# A minibinder against a class I pyridine nucleotide-disulfide oxidoreductase

A methionine, the very first residue of the target chain, offers a flexible, nonpolar side chain at our site, beside a set of strands and a stretch of arginine and histidines. The target is a class I pyridine nucleotide-disulfide oxidoreductase from Curtobacterium sp. ODYSSEY 48 V2.

Here is its sequence: MAVARTGLRHHEAASAGFAPRTVPVIADDHKVYYPGAQPVQMRITGDTRTGQLLGVQMLGATTTGVAKRIDTAAAALYHHMSADEVSDLDLSYTPPLGSPWDILQAATQAWERQSPARPGAPQ

And here is our starting minibinder, of 88 residues: ESFAEFAKRILDEYATQYDSSGRPIYSKAVFFRMTDRQNERWIRNEQISAAEMRYYFRHDFVIADENGSGVISRRNMRLLMYFIYDMQ

Predicted structure:
Amino acid sequence: MAVARTGLRHHEAASAGFAPRTVPVIADDHKVYYPGAQPVQMRITGDTRTGQLLGVQMLGATTTGVAKRIDTAAAALYHHMSADEVSDLDLSYTPPLGSPWDILQAATQAWERQSPARPGAPQ
Amino acid sequence: ESFAEFAKRILDEYATQYDSSGRPIYSKAVFFRMTDRQNERWIRNEQISAAEMRYYFRHDFVIADENGSGVISRRNMRLLMYFIYDMQ
């Protein structure tokens, strides 16, 4: 099992003067009809005033690659990207290795919808 | 208090079961007790139901229970704490 974190947690973001909202997300590390699909649990925090992404935490089996996948979020945070801008990134797609929507983009889309996301929900 | 000091204190407090090597193991019920205050804070702040939140926390435990035994190691419990805990 691996955990990866970048940026601010909800209460850290509030203490820094942001207006945070944190959304839980579960997404598969690749399409479930390919062998070895496994869930990644995420928490995503954004500023409700601006949509700026403030923080991401990921939990999954070591084979889900969360320790590398978090680096996309770290780059987005470094550039002060909004959840909407992250959702629009042209991320690579290789079917057995990833889904058409990357797990970070699943999280930013759920955050924009203001609702949790689960595996198999087409949102 | 550092996260390492906090985690040690909480993991020691809730250690009630042990594996054959004498290392602490943690059940799902213990996990929910250890996280209960954090869960209530988050539910209140994020406007999601308690049932919805329990769904996500059950899945957190399932990911950590790598062998499906119904219990998790101290190492994996500490990693779950690192994932979940907002140290405010």
């Amino acid at each position: 099992m691996a955990v990866a974190r970048t940026g601010l947690r909800h209460h850290e973001a509030a203490s820094a003067g942001f207006a945070p909202r944190t959304v839980p997300v579960i997404a598969d590390d690749h399409k479930v009809y390919y062998p070895g699909a496994q869930p990644v649990q995420m928490r995503i925090t954004g500023d409700t005033r601006t949509g700026q992404l403030l923080g991401v935490q990921m939990l999954g089996a070591t084979t889900t690659g969360v320790a590398k996948r978090i680096d996309t979020a770290a780059a987005a945070l470094y550039h002060h990207m909004s959840a909407d801008e992250v959702s629009d990134l042209d991320l690579s797609y290789t079917p057995p290795l990833g889904s058409p929507w990357d797990i970070l983009q699943a999280a930013t889309q759920a955050w924009e919808r203001q609702s949790p996301a689960r595996p198999g929900a087409p949102q | 208090e550092s996260f390492a000091e906090f985690a040690k204190r909480i993991l020691d407090e809730y250690a009630t079961q042990y594996d054959s090597s004498g290392r602490p193991i943690y059940s799902k019920a213990v996990f929910f007790r250890m996280t209960d205050r954090q869960n209530e804070r988050w539910i209140r702040n994020e406007q999601i139901s308690a049932a919805e939140m329990r769904y996500y926390f059950r899945h957190d435990f399932v990911i950590a229970d790598e062998n499906g035994s119904g219990v998790i190691s101290r190492r994996n419990m500490r990693l779950l704490m690192y994932f979940i805990y907002d140290m405010q």

Every statement about binding comes from a computed assessment of a predicted structure, with nothing measured. We compare each mutant with the parent, meaning the best design so far.

1. We begin with Y14F/W42F, which is predicted to bind about as well as the parent. Position 14, in the binder's first helix, has no steady target contact either way. Loop residue W42 lies against the target's T22, V23, P24 and R43, whereas the smaller phenylalanine only grazes that arginine. The broad tryptophan contact looks dispensable, but we keep the starting design.

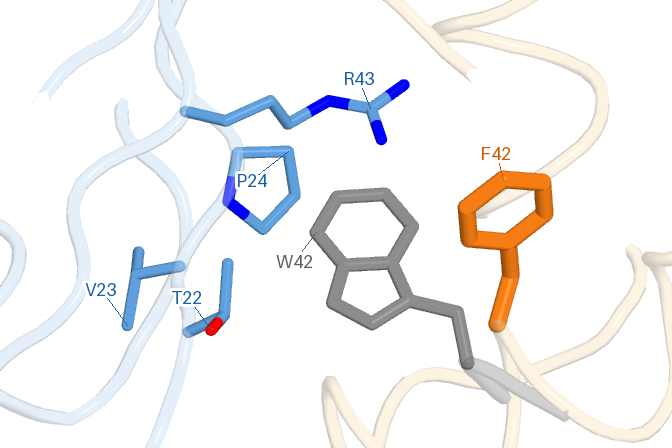
W42F beside target T22, V23, P24 and R43, with the old side chain gray, the new one orange and target residues blue. Throughout, dashed lines are the polar contacts of just the one model drawn; the text follows the consensus of the predictions, so the two can differ.

2. L80S/Y82E is predicted to bind far worse. In the parent's fourth helix, L80 touches target M1 and L59, while Y82 covers target V3 and R5. Serine and glutamate would give up much of that nonpolar surface. The mutant cannot be placed reliably on the target, however, and we cannot divide the blame.

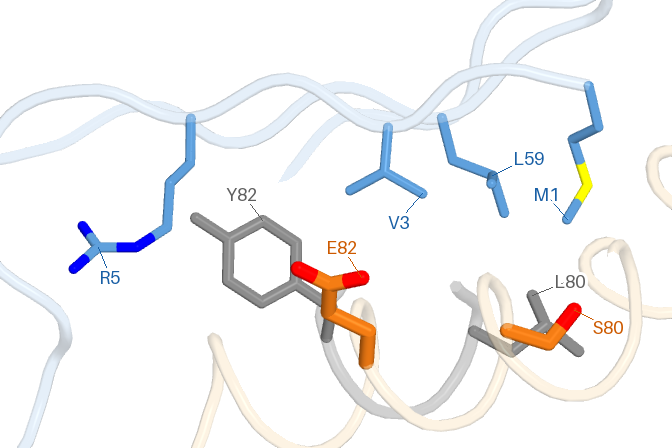
L80S and Y82E with target M1, V3, R5 and L59.

3. With D60M/Y85W, the design is predicted to bind better, and it becomes the parent. In the third helix, D60 forms a hydrogen bond to target Q41 and a salt bridge to target R43. Methionine gives up both but still rests on target Q41 and L59, and the binder's E46 takes over the salt bridge. Loop position 85 keeps its backbone hydrogen bond to target R9. A nonpolar side chain may suit the leucine's neighborhood, though either substitution could supply the gain.

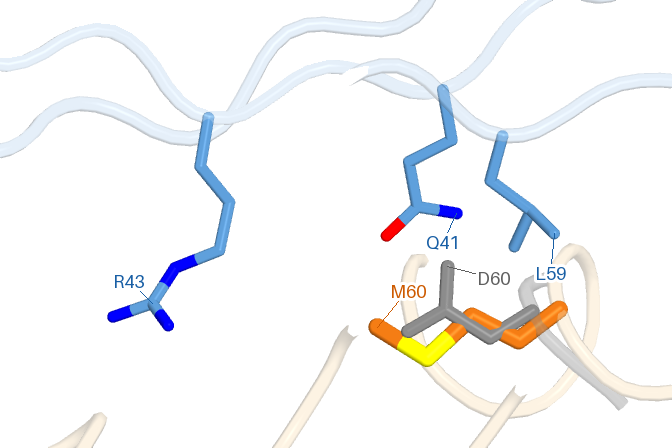
D60M with target Q41, R43 and L59.

4. Next comes M60Q/I63N, predicted to bind far worse. Both original side chains reach target L59 from the third helix, and I63 also meets target M1 and G60. The mutant has no dependable placement, perhaps because two polar amides are costly to bury against this greasy patch.

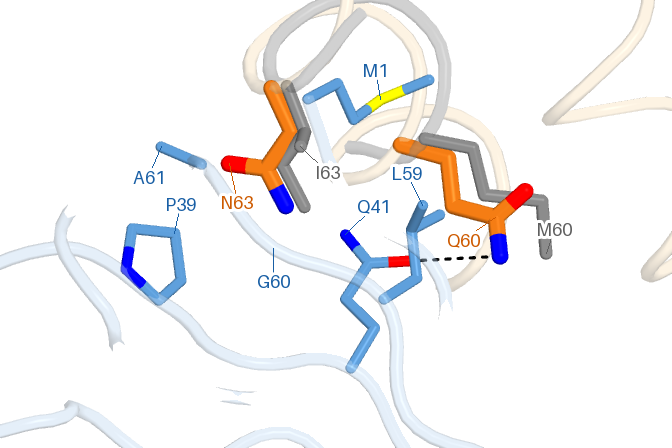
M60Q and I63N amid target M1, P39, Q41, L59, G60 and A61.

5. The single substitution Y56P is predicted to bind far worse. Y56 lies across target P24, I26 and Q41, and its backbone hydrogen-bonds to that glutamine. Proline removes the aromatic ring and may distort the third helix, either of which could explain why no convincing complex emerges.

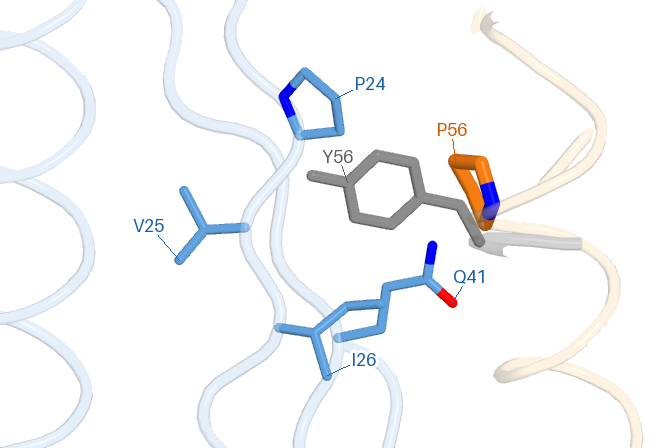
Y56P with target P24, V25, I26 and Q41.

6. F61W leaves predicted binding about the same, so the parent stays. Neither ring makes steady contact with the target from this third-helix position. Nearby I63 picks up target P39, with no evident benefit.

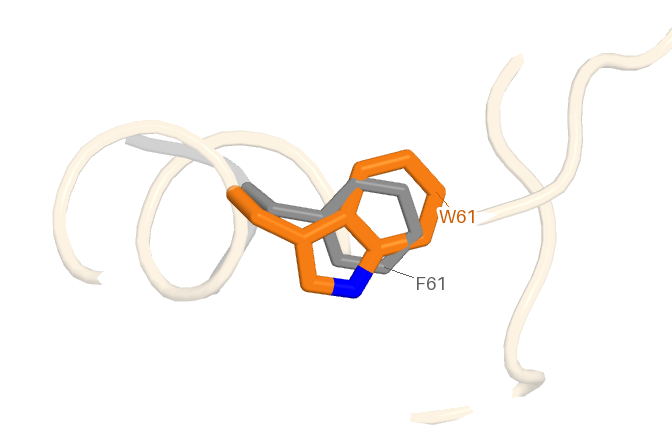
F61W, with no target residue close enough to be drawn.

7. The mutant E66Y/L80F is predicted to bind far worse. Loop residue E66 touches target M1 and hydrogen-bonds to its backbone, while L80 sits against target M1 and L59. Two aromatic rings may crowd the methionine, but we have no trustworthy model of this complex in which to check.

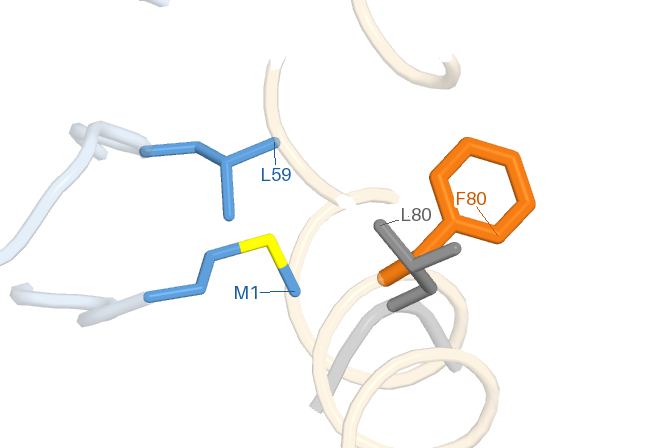
L80F beside target M1 and L59.

8. Y55L/A64I is predicted to bind far worse. Along the third helix, Y55 leans on target I26 and little A64 on target M1. The mutant finds no reliable position. A bulky, branched isoleucine may not fit where alanine does, although losing the tyrosine could matter too.

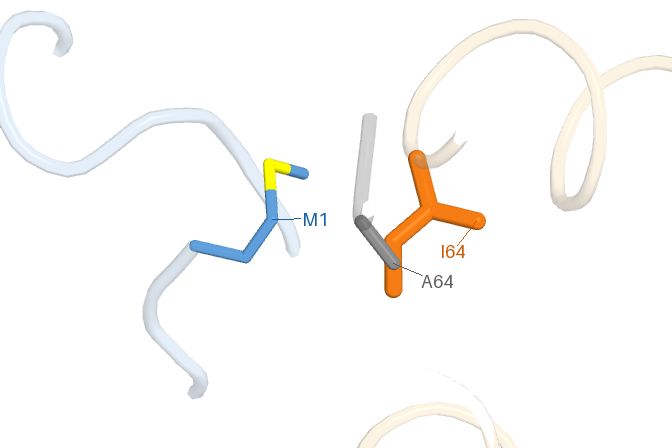
A64I beside target M1.

9. For R75W/D86Y, the prediction is far worse binding. R75, in the fourth helix, only brushes target M1, and tryptophan makes no steady contact. In the binder's tail, D86 hydrogen-bonds to both the backbone and side chain of target H11. Tyrosine lies instead against target R5, R9 and Q57, so the loss of a polar anchor is a plausible cause.

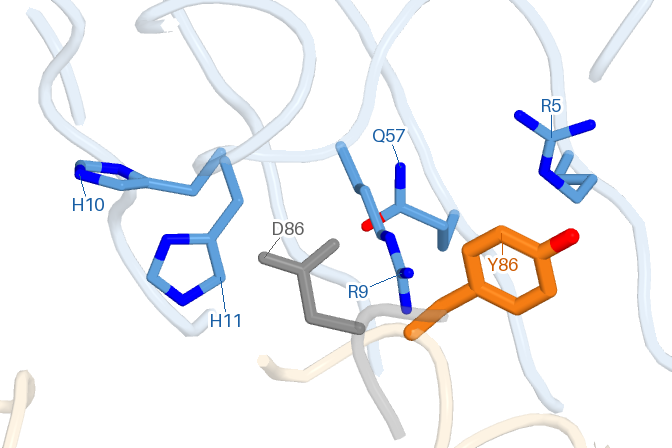
D86Y among target R5, R9, H10, H11 and Q57.

10. Now take I48N/H59Q, which is predicted to bind better and is carried forward. In the loop before the third helix, N48 settles against target P24, which isoleucine only skims. Q59 keeps the histidine's contact with target I26. Around them, N45 gains target P24 and Q47 gains target Q114, while W42 and E46 let go of target R43. The rearranged loop may be the benefit, but neither substitution is tested alone.

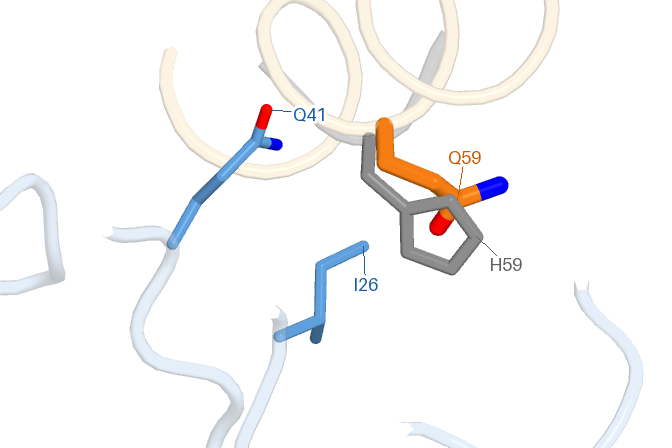
H59Q with target I26 and Q41.

11. E66I/I84M is predicted to bind worse. Isoleucine at 66 loses the hydrogen bond to the backbone of target M1 and hardly reaches that residue. At the end of the fourth helix, M84 loses the isoleucine's faint contacts with target R9 and R43. The missing hydrogen bond seems the likelier cost.

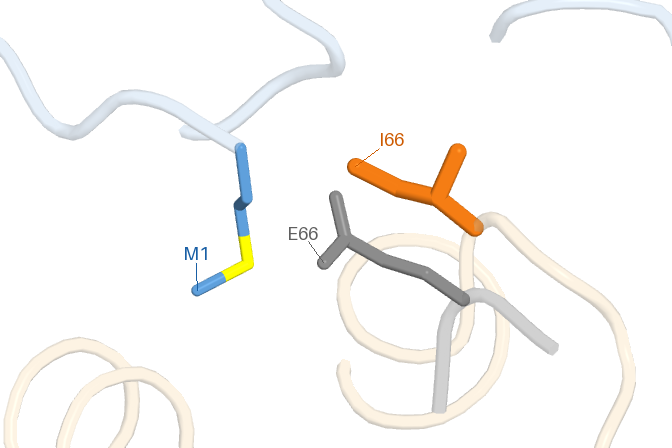
E66I beside target M1.

12. With E52W/Y55Q, both in the third helix, predicted binding is worse. Tryptophan reaches target P24, where glutamate has no steady contact, but glutamine loses the tyrosine's hold on target I26. The binder also shifts, and the loop contacts of N45 with target P24 and Q47 with target Q114 disappear. The new contacts apparently do not repay these losses.

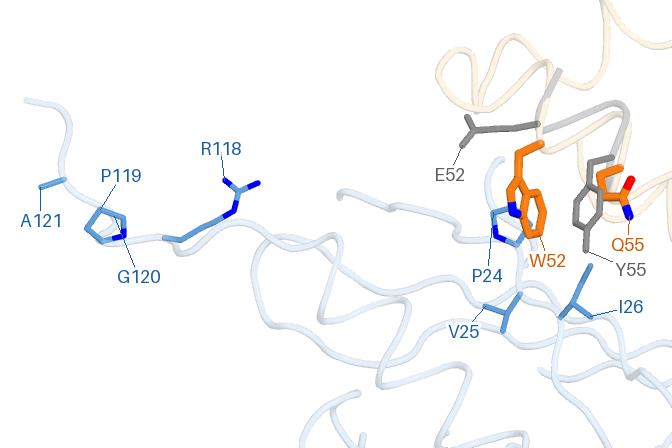
E52W and Y55Q with target P24, V25, I26 and R118 through A121.

13. The pair R44D/F83Y is predicted to bind worse. Loop position 44 stays against target H10 and adds a hydrogen bond to it. F83, in the fourth helix, nestles among target V3, Q41 to R43 and Q57 to L59. Tyrosine keeps those neighbors and adds hydrogen bonds to the target backbone, though its own backbone bond to target R9 goes, as do the loop contacts of N45 and Q47. Burying a hydroxyl may cost more than it returns, or the charge reversal may unsettle the loop.

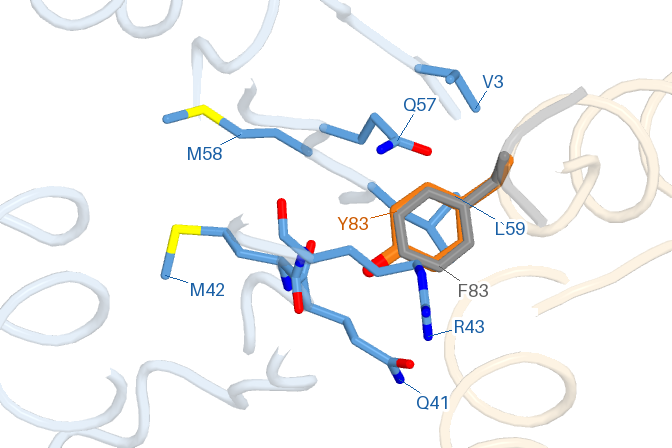
F83Y among target V3, Q41, M42, R43, Q57, M58 and L59.

14. L79T, on its own, is predicted to bind worse. Both side chains touch target M1 and V3 from the fourth helix, so the contact partners alone do not explain it. Threonine is shorter, more polar and less comfortable in a helix, and may cover this nonpolar pair less well.

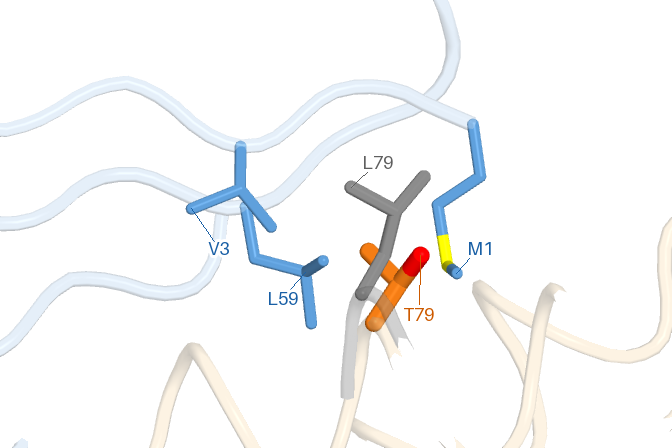
L79T with target M1, V3 and L59.

15. M53E is predicted to bind better, giving us a new parent. In the third helix, methionine has no steady target contact, and glutamate only just reaches target P24. The effect may be indirect, since the preceding loop gains hydrogen bonds from the backbone of the binder's I43 to target R43 and from N48 to target Q114.

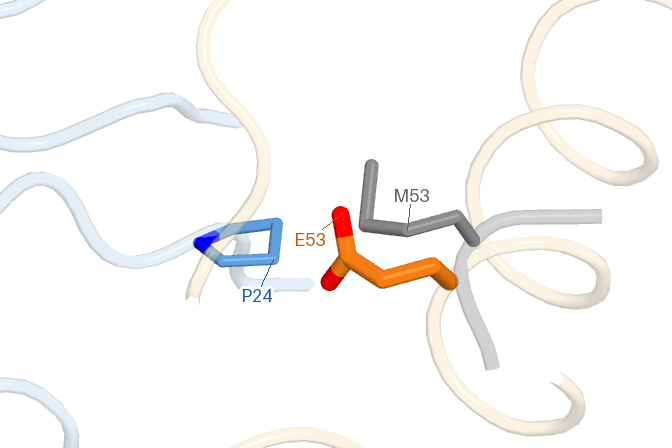
M53E near target P24.

16. The mutant D86N is predicted to bind worse. Aspartate hydrogen-bonds to the backbone of target H10 and H11, whereas asparagine moves over to target R5 and R9. The loop's hydrogen bonds from I43 and N48 also vanish. Since the two side chains are nearly the same size, we can infer that the negative charge matters, as it often does at the start of a helix like the one these histidines begin.

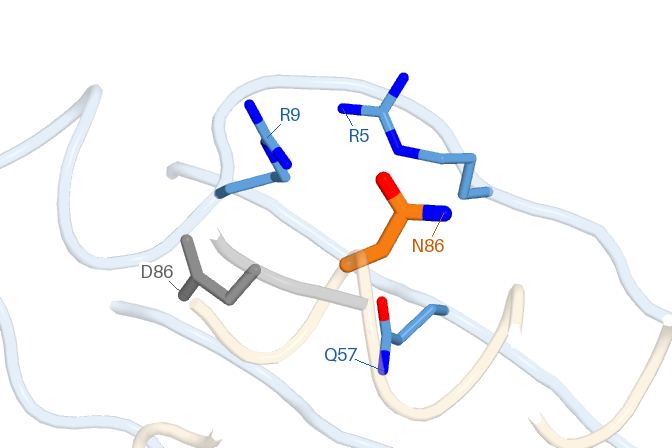
D86N with target R5, R9 and Q57, the old binder laid onto the new pose.

17. E46L/Y56P is predicted to bind far worse. Leucine finds target E12 from a loop position that has no steady contact in the parent, but the binder now sits differently. Proline keeps none of the tyrosine's contacts with target P24, V25, I26 and Q41. Given mutant 5, Y56P is probably enough to account for the drop.

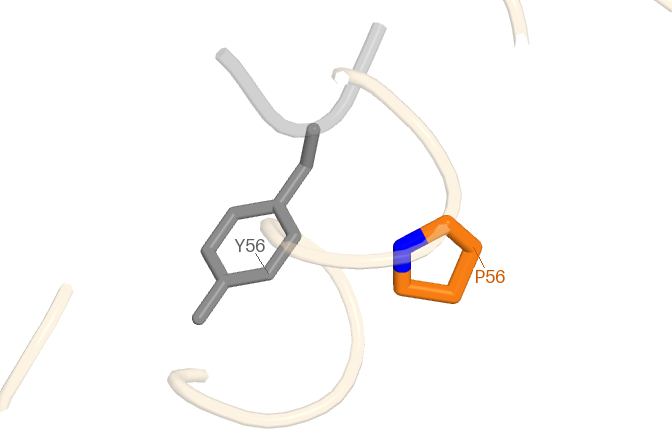
Y56P, with the old binder laid onto the new pose and no target residue close enough to be drawn.

Our best design is therefore mutant 15, which carries I48N/M53E/H59Q/D60M/Y85W. It is predicted to bind far better than the start, and its interface is modelled with confidence.

Here is its sequence: ESFAEFAKRILDEYATQYDSSGRPIYSKAVFFRMTDRQNERWIRNEQNSAAEERYYFRQMFVIADENGSGVISRRNMRLLMYFIWDMQ

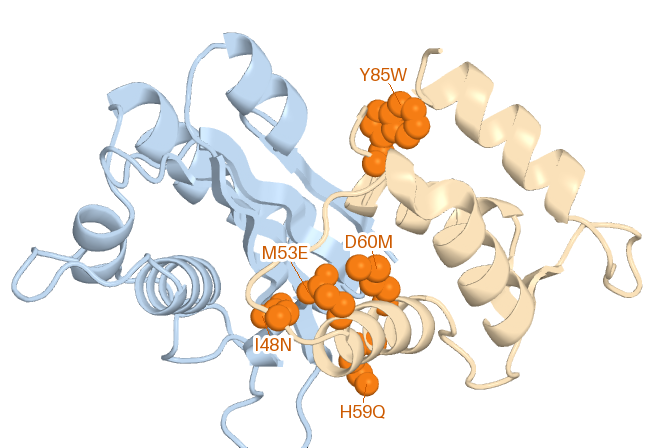
The final complex, with the target pale blue, the binder pale orange and side chains that differ from the start as orange spheres.

So what does this target want? The predictions favor a close-fitting nonpolar surface around target M1, V3 and L59, supplied by the binder's M60, I63, a small A64, and leucines at 79 and 80. They favor aromatic rings alongside, with Y55 and Y56 over target I26, Y82 over target V3 and R5, and F83 against the strands. Of these, only Y56 and L79 are tested singly.

At the edges, the predictions favor polar side chains: aspartate at 86 for the backbone of target H10 and H11, glutamate at 53, probably glutamate at 66 for the backbone of target M1, and a loop that hydrogen-bonds to target Q114. They disfavor proline at 56 and an uncharged residue at 86, and they suggest avoiding both polar and bulkier replacements in the nonpolar cluster around the target's first methionine.